Researcher: An exposed phenylalanine on a strand sits in the middle of this site. The target is a putative quinol monooxygenase from Mucilaginibacter, and the binder is a 76-residue minibinder.

Target sequence: MKKTNKVTVLAEYTILPGFEKEVMEAAEIVWLETLKEPGCESYFFTTRKESPNAVFCYEVFRSQAEFDQHLSADYTQDFLEKLKGKVEGGVRKTTFVEDFEHTIN

Starting binder: SEEEAEERRLNADLEILLFLVDQDDMVPFFMGGNKEAENELEALMKEIKGKPKEEQEERLREFIKKYGRQPIQIEN

Co-folded model of the target and the binder:
């Protein structure tokens, strides 16, 4: 029996006022490309109810290697570069190597 | 196999959505502006909050199958 080694990622960033459309358009591009990855198992977004510019992205990748490939992909790096100066303090990523429900509560 | 991959994706989606049921301050949204799906998910999560886990799973699986990820599904 093989244990799962999936990687669950929480990425968060807060969009600075005036950059909402630009950042979300860039996010859509990276989202579309990521869904093409065989190793991407899930990809969801929320905002915080009382702070809608605070974006949270919930991602599940089949393995650490496939998350590393995703992170190094040109479209991922292009997205992160486009966010510079448009989000408060940058992008925070939290990576978990267990089931999502065991890691994020 | 493709069937195993689909099952893993369904289970991954379910795990995230189950987690989100308990996050009162988080509002899901979908790229491409599928407002119908967003409103349905928000209403569903409010409805099933506090229900038994099995009911939450059943209802969320139905939602996932209805609105499953399609990179170009935005057209109605």
């Amino acid at each position: 029996m093989k244990k799962t080694n999936k990687v669950t990622v929480l990425a968060e960033y807060t969009i600075l006022p005036g950059f909402e459309k630009e950042v979300m358009e860039a996010a859509e591009i990276v989202w579309l490309e990521t869904l093409k990855e065989p190793g991407c198992e899930s990809y969801f977004f929320t905002t915080r109810k009382e702070s809608p510019n605070a974006v949270f992205c919930y991602e599940v990748f089949r393995s650490q290697a496939e998350f590393d490939q995703h992170l190094s992909a040109d479209y991922t790096q292009d997205f992160l570069e486009k966010l510079k100066g448009k989000v408060e303090g940058g992008v925070r990523k939290t990576t978990f190597v267990e089931d999502f429900e065991h890691t994020i509560n | 196999s493709e069937e195993e991959a689909e099952e893993r994706r369904l289970n991954a989606d379910l795990e995230i959505l189950l987690f989100l049921v308990d996050q009162d301050d988080m509002v899901p949204f979908f790229m491409g502006g599928n407002k119908e799906a967003e409103n349905e998910l928000e209403a569903l999560m409010k409805e099933i909050k506090g229900k038994p886990k099995e009911e939450q799973e059943e209802r969320l699986r139905e939602f996932i199958k209805k609105y499953g990820r399609q990179p170009i599904q935005i057209e109605n």

How do they meet?

Modeller: The binder's first helix lies across that residue, the target's Phe44, and nearby Tyr58. A short binder strand pairs with the target's strand around Thr47, and the following loop reaches the target helix bearing Met24 and Trp31. All structures and changes in binding here are computed, and none is measured. Each step makes substitutions in the template, the best binder so far.

Researcher: What do I16T and V27I do?

Modeller: The variant probably scores below the template. The binder's Ile16 rests on the target's Phe44, Tyr58 and Val60. Threonine loses Val60 and brings a hydroxyl into this greasy patch, a possible cost. Ile27 keeps valine's contacts, including the backbone hydrogen bond to the target's Thr47.

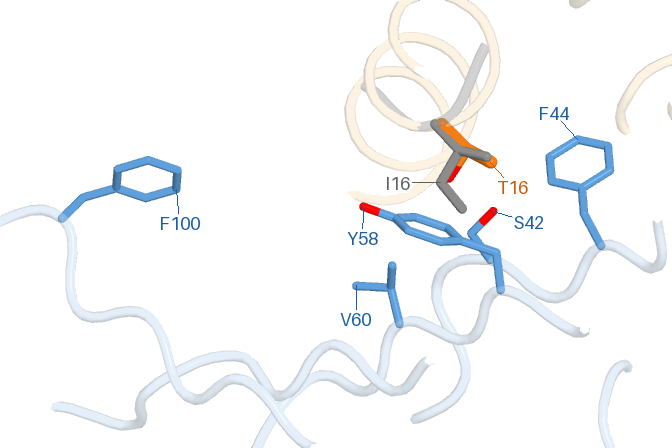
I16T beside the target's Phe44, Tyr58 and Val60, with the old side chain gray, the new one orange and target residues blue. Dashes in these pictures mark polar contacts in a single prediction; the description keeps to bonds found in a majority of the models.

Researcher: And A12T with M26T?

Modeller: Predicted affinity falls. Thr12 adds the target's Ser42 to alanine's contacts. In the binder's strand, however, Met26 spans the target's Thr46, Arg48 and Phe56, while the shorter threonine reaches only Thr46. The salt bridge from the binder's Asp25 to Arg48 also goes, so the loss plausibly lies here.

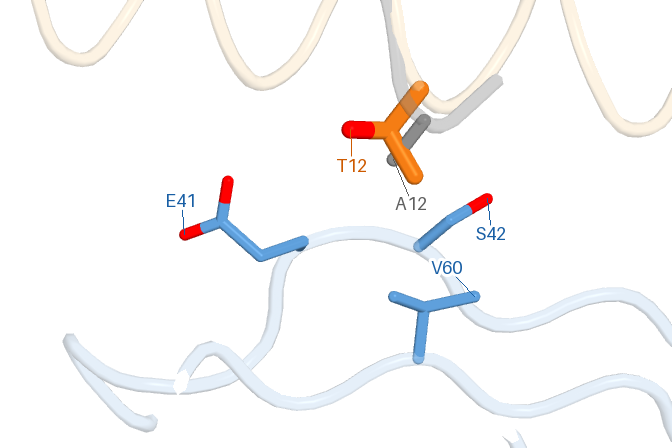
A12T near the target's Glu41, Ser42 and Val60.

Researcher: What about I16H, D24V, D25G and M26W?

Modeller: Computed binding goes down sharply, and the binder cannot be placed reliably. The substitutions remove Asp25's charge, put polar histidine at a hydrophobic helix position and replace flexible Met26 with a bulky ring. Any of these could contribute.

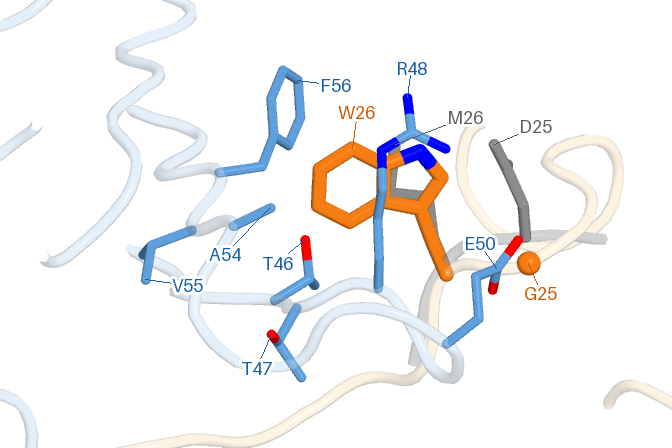
M26W and D25G by the target's Thr46, Arg48 and Phe56.

Researcher: How do I16L and F19Y fare?

Modeller: They score below the template. Leu16 keeps isoleucine's partners and adds the target's Phe100, and Tyr19 stays against the target's Tyr58 and Phe100. The binder's Asp13 and Phe30 lose touch with the target's Phe44, though Leu20 gains it. These shifts give no clear explanation.

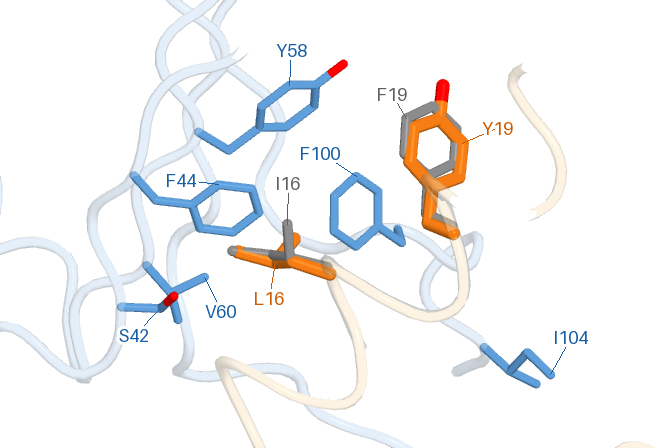
I16L and F19Y among the target's Phe44, Tyr58 and Phe100.

Researcher: Suppose the binder takes R9L, E15R, M26F and G32A.

Modeller: Predicted affinity falls steeply, with no dependable binding arrangement. The binder's Glu15 forms a salt bridge with the target's Lys6, so arginine could turn attraction into repulsion. Rigid phenylalanine may also fit poorly in Met26's place, but the effects cannot be separated.

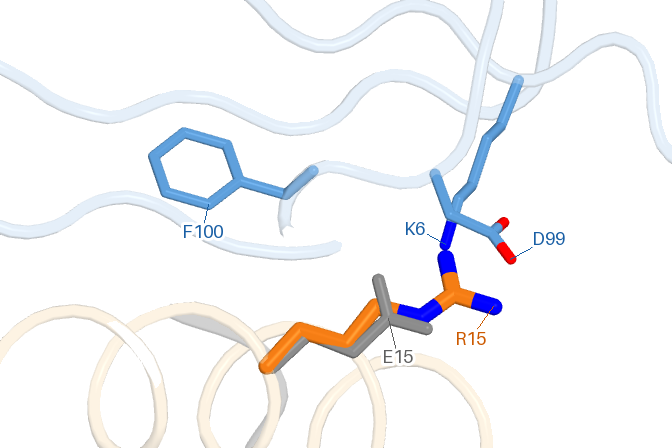
E15R, laid onto the earlier design's pose, near the target's Lys6, Asp99 and Phe100.

Researcher: What happens with D13N and I16V?

Modeller: Computed binding goes up, and this becomes the template. Asn13 keeps aspartate's hydrogen bond to the target's Ser42 and no longer touches Phe44. Val16 stays on the target's Phe44 and Tyr58, trading Val60 for Phe100. Removing a charge beside an aromatic ring may make burial easier, and valine trims bulk while staying nonpolar. Either could account for the gain.

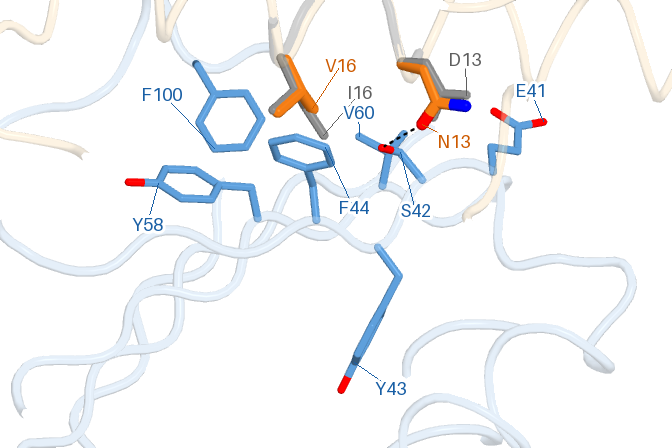
I16V and D13N over the target's Ser42, Phe44 and Tyr58.

Researcher: Then R8I and P28V?

Modeller: That pair scores far below the template. The binder's Arg8 makes a salt bridge with the target's Glu41, which isoleucine can only lean against. Position 28 has just glancing contacts either way, but proline may hold the binder's strand in shape. Losing the charge pair, that rigidity or both could be responsible.

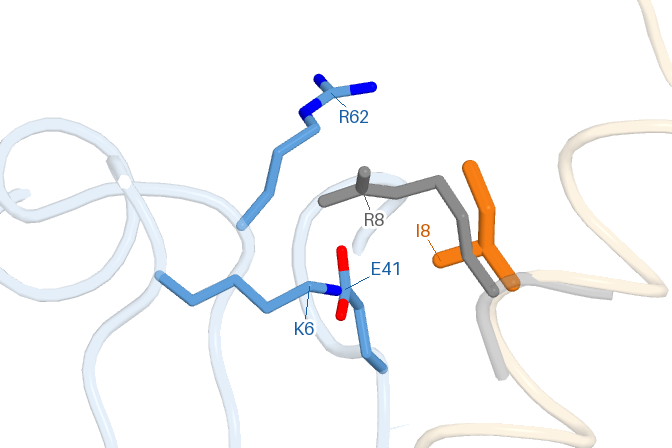
R8I near the target's Lys6, Glu41 and Arg62.

Researcher: What comes of E15Q, V16I, F30V and M31P?

Modeller: Predicted affinity falls. Gln15 gives up the salt bridge to the target's Lys6, and Ile16 swaps the target's Phe100 back for Val60. In the binder's loop, Val30 touches the target's Trp31 instead of Phe44, while Pro31 lacks methionine's reach to Met24 and Ala27. The blame could lie with several of these.

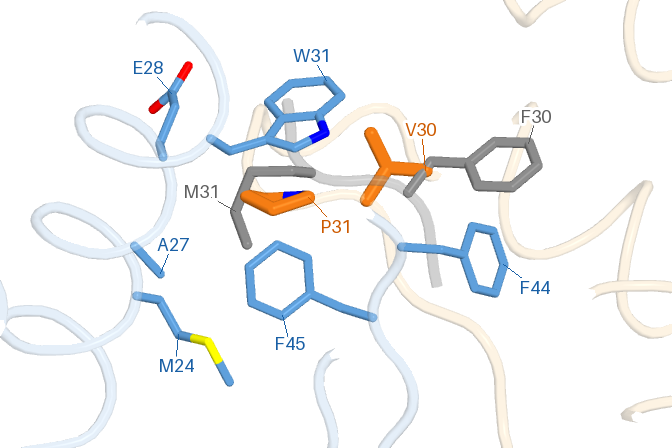
M31P and F30V near the target's Trp31, Phe44 and Phe45.

Researcher: And F19I, V27D, F29Q and M31Y?

Modeller: Computed binding goes down a long way. Ile19 loses the target's Phe100, while Asp27 keeps the strand pairing. Gln29 gains a hydrogen bond to the target's Thr47 but loses Thr46 and Val55. Tyr31 only grazes the target's Trp31, whereas methionine nestles between that helix and Phe45. The loop seems to give up much of its hydrophobic hold.

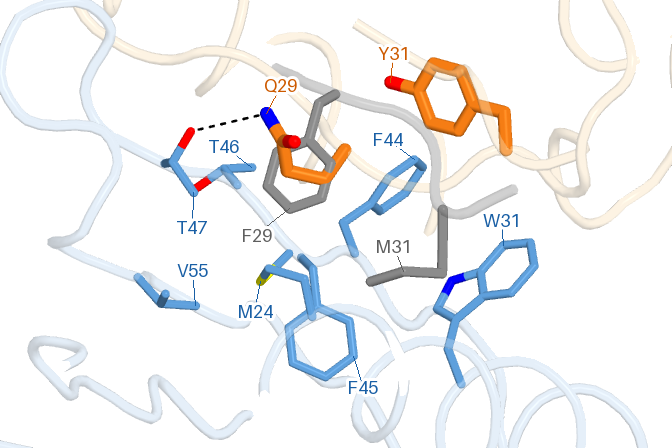
F29Q and M31Y by the target's Met24, Trp31 and Phe45.

Researcher: How about R9Q with F29L?

Modeller: The result scores below the template. Gln9 still touches the target's Glu41, but without a complementary charge. Leu29 keeps phenylalanine's partners except the target's Val55. Meanwhile the binder's Phe30 moves from the target's Phe44 to its helix, and the binder's Met31 loses Met24 and Ala27. Either the lost charge or this rearrangement may matter.

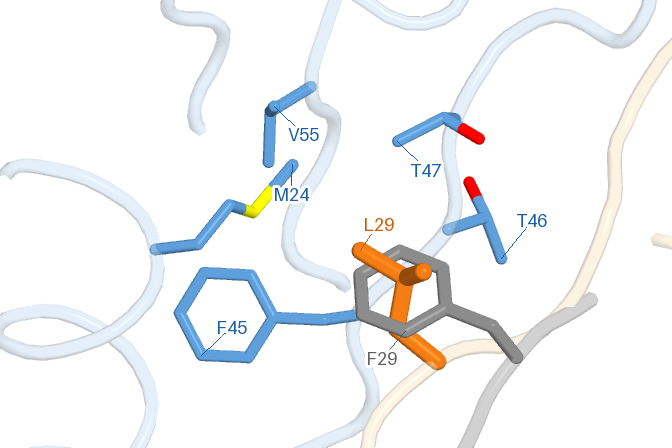
F29L against the target's Met24, Phe45 and Thr47.

Researcher: What follows from R9K, L17F, V27H and F30H?

Modeller: A large fall in predicted affinity. Lys9, Phe17 and His27 keep their predecessors' contacts. His30 leaves the target's Phe44 for Phe45, gaining a backbone hydrogen bond, while the binder's Phe29 and Met31 lose some packing. The binder's Lys46 also nears the target's Lys49. A disturbed loop and charge repulsion are both possible causes.

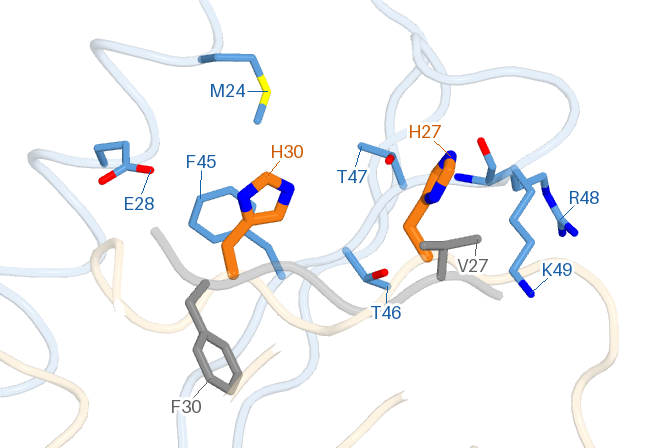
V27H and F30H along the target's Phe45, Thr47 and Lys49.

Researcher: Where do V16I, F19Y, M26L and F29L land?

Modeller: They score below the template. Ile16 loses the target's Phe100, Tyr19 adds its Ile104, and Leu29 loses its Thr46 and Val55. Branched Leu26 holds the target's Phe56 but misses Thr46 and Arg48, which may weaken the strand's grip.

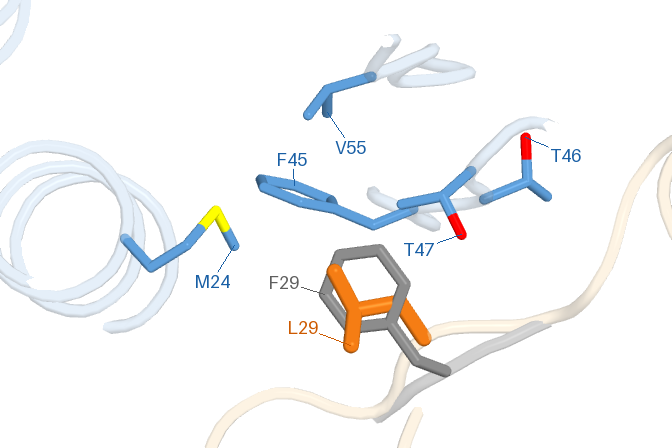
F29L beside the target's Met24, Phe45 and Val55.

Researcher: What about F19Y, F29L, M31P and I72A?

Modeller: Predicted affinity rises, and all four enter the template. Tyr19 keeps the target's Tyr58 but not Phe100. Leu29 loses only the target's Val55, and Pro31 only its Ala27, while the binder's Val27 now also rests against Thr47. Position 72 has no steady target contact before or after. Proline may stiffen the loop, but the contacts do not explain the gain. F19Y, F29L and M31P each appear in lower-scoring variants too, so their context seems to matter.

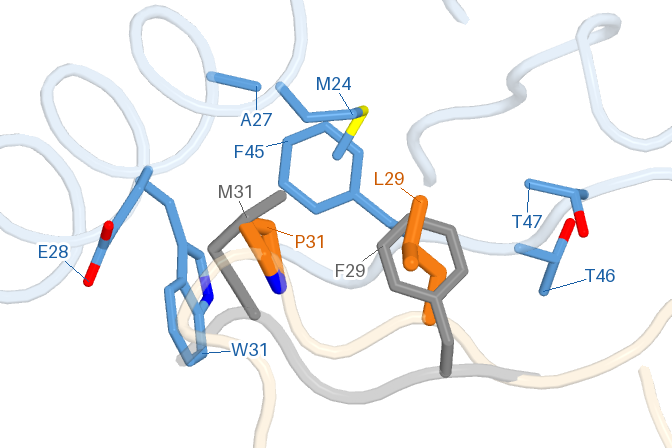
F29L and M31P against the target's Met24, Trp31 and Phe45.

Researcher: And E15Q with M26L?

Modeller: Computed binding goes down. Gln15 reduces the salt bridge with the target's Lys6 to a hydrogen bond, usually a weaker attraction. Leu26 keeps the target's Phe56 and gains Tyr58, but again abandons Thr46 and Arg48. Both could cost something.

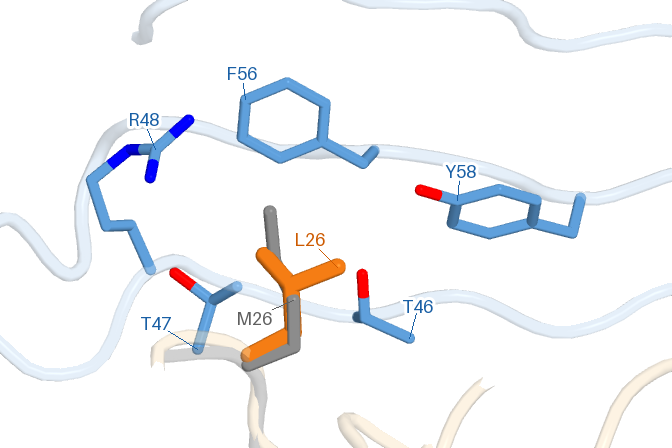
M26L among the target's Thr46, Arg48, Phe56 and Tyr58.

Researcher: What if M26L comes with F30M?

Modeller: This too scores below the template. Leu26 makes the same trade, and Met30 merely brushes the target's Trp31, giving up phenylalanine's contact with Phe44. The recurring pattern suggests that methionine's long, unbranched chain suits position 26, although M26L never appears alone.

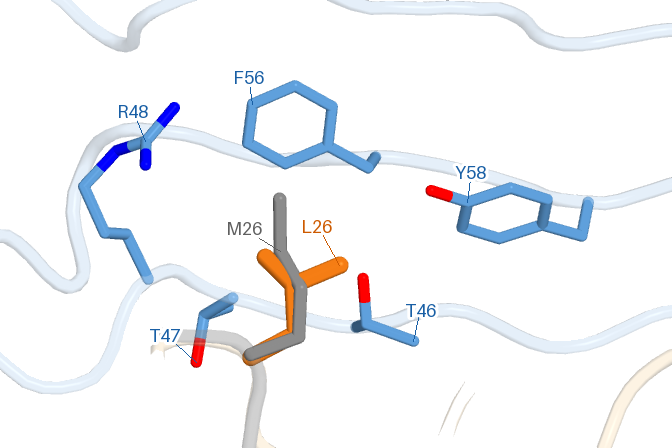
M26L near the target's Arg48, Phe56 and Tyr58.

Researcher: How do D25L and G32N compare?

Modeller: Predicted affinity falls. Leu25 preserves the backbone hydrogen bond to the target's Lys49 but cannot form aspartate's salt bridge with Arg48. Asn32 makes fuller contact than glycine with the target's Glu28 and Trp31. The missing charge pair is a likely cost, though the loop may also need glycine's flexibility.

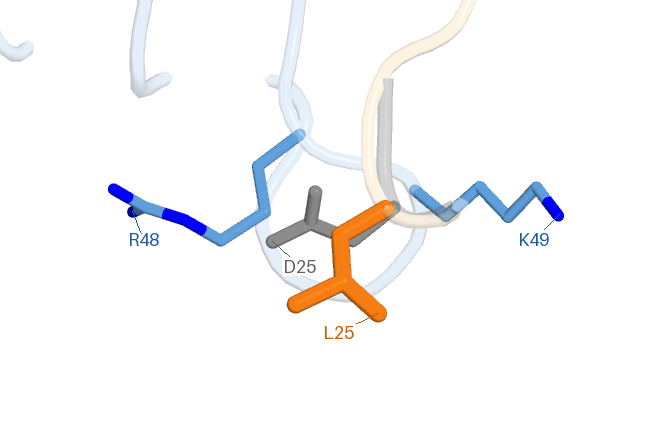
D25L beside the target's Arg48 and Lys49.

Researcher: And V16I with L29R?

Modeller: Computed binding goes down. Ile16 adds the target's Val60 and Phe100, while the binder's Leu20 and Leu41 lose Phe44. Arg29 forms a hydrogen bond to the target's Thr47 but leaves Met24. As with glutamine there, a polar bond may be poor compensation for hydrophobic packing.

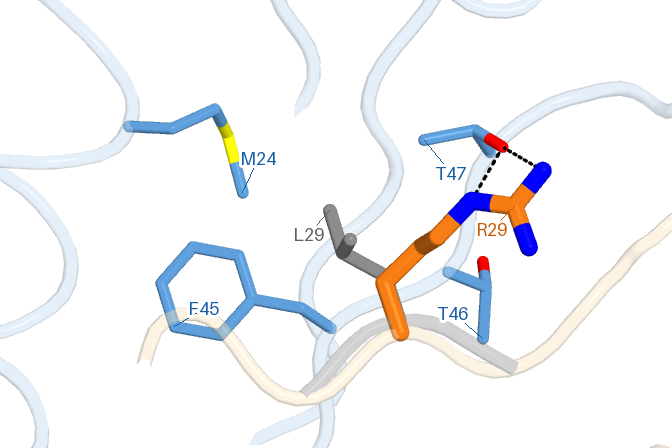
L29R by the target's Met24, Phe45 and Thr47.

Researcher: Which design is best overall?

Modeller: The one carrying D13N, I16V, F19Y, F29L, M31P and I72A. It scores far above the start, and its interface is predicted with confidence.

Final binder: SEEEAEERRLNANLEVLLYLVDQDDMVPLFPGGNKEAENELEALMKEIKGKPKEEQEERLREFIKKYGRQPAQIEN

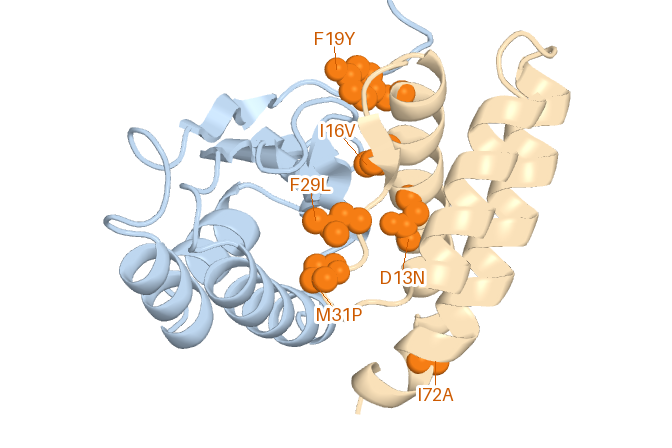
The whole final complex, with the target pale blue, the binder pale orange and side chains that differ from the start as orange spheres.

Researcher: What does this target want from a binder?

Modeller: The predictions favor a nonpolar cover for the target's Phe44 and Tyr58, supplied by the binder's Val16, Leu17, Leu20 and Phe30, with an aromatic ring at 19. Beside it, neutral Asn13 offers a hydrogen bond to the target's Ser42.

They favor backbone pairing from binder positions 25, 27 and 29 to the target's Lys49, Thr47 and Phe45, with the binder's flexible Met26 spanning Thr46, Arg48 and Phe56. In the loop, compact hydrophobic residues such as Leu29 and Pro31 can fit against the target's Met24 and Phe45, with Pro31 also meeting Trp31. At the rim, the favored designs keep complementary charges: the binder's Arg8, Glu15 and Asp25 face the target's Glu41, Lys6 and Arg48.

The predictions argue against breaking those salt bridges, putting polar side chains at 16 or 29, and replacing Met26 or Phe30. Because the substitutions always come in groups, these preferences are inferences from combinations.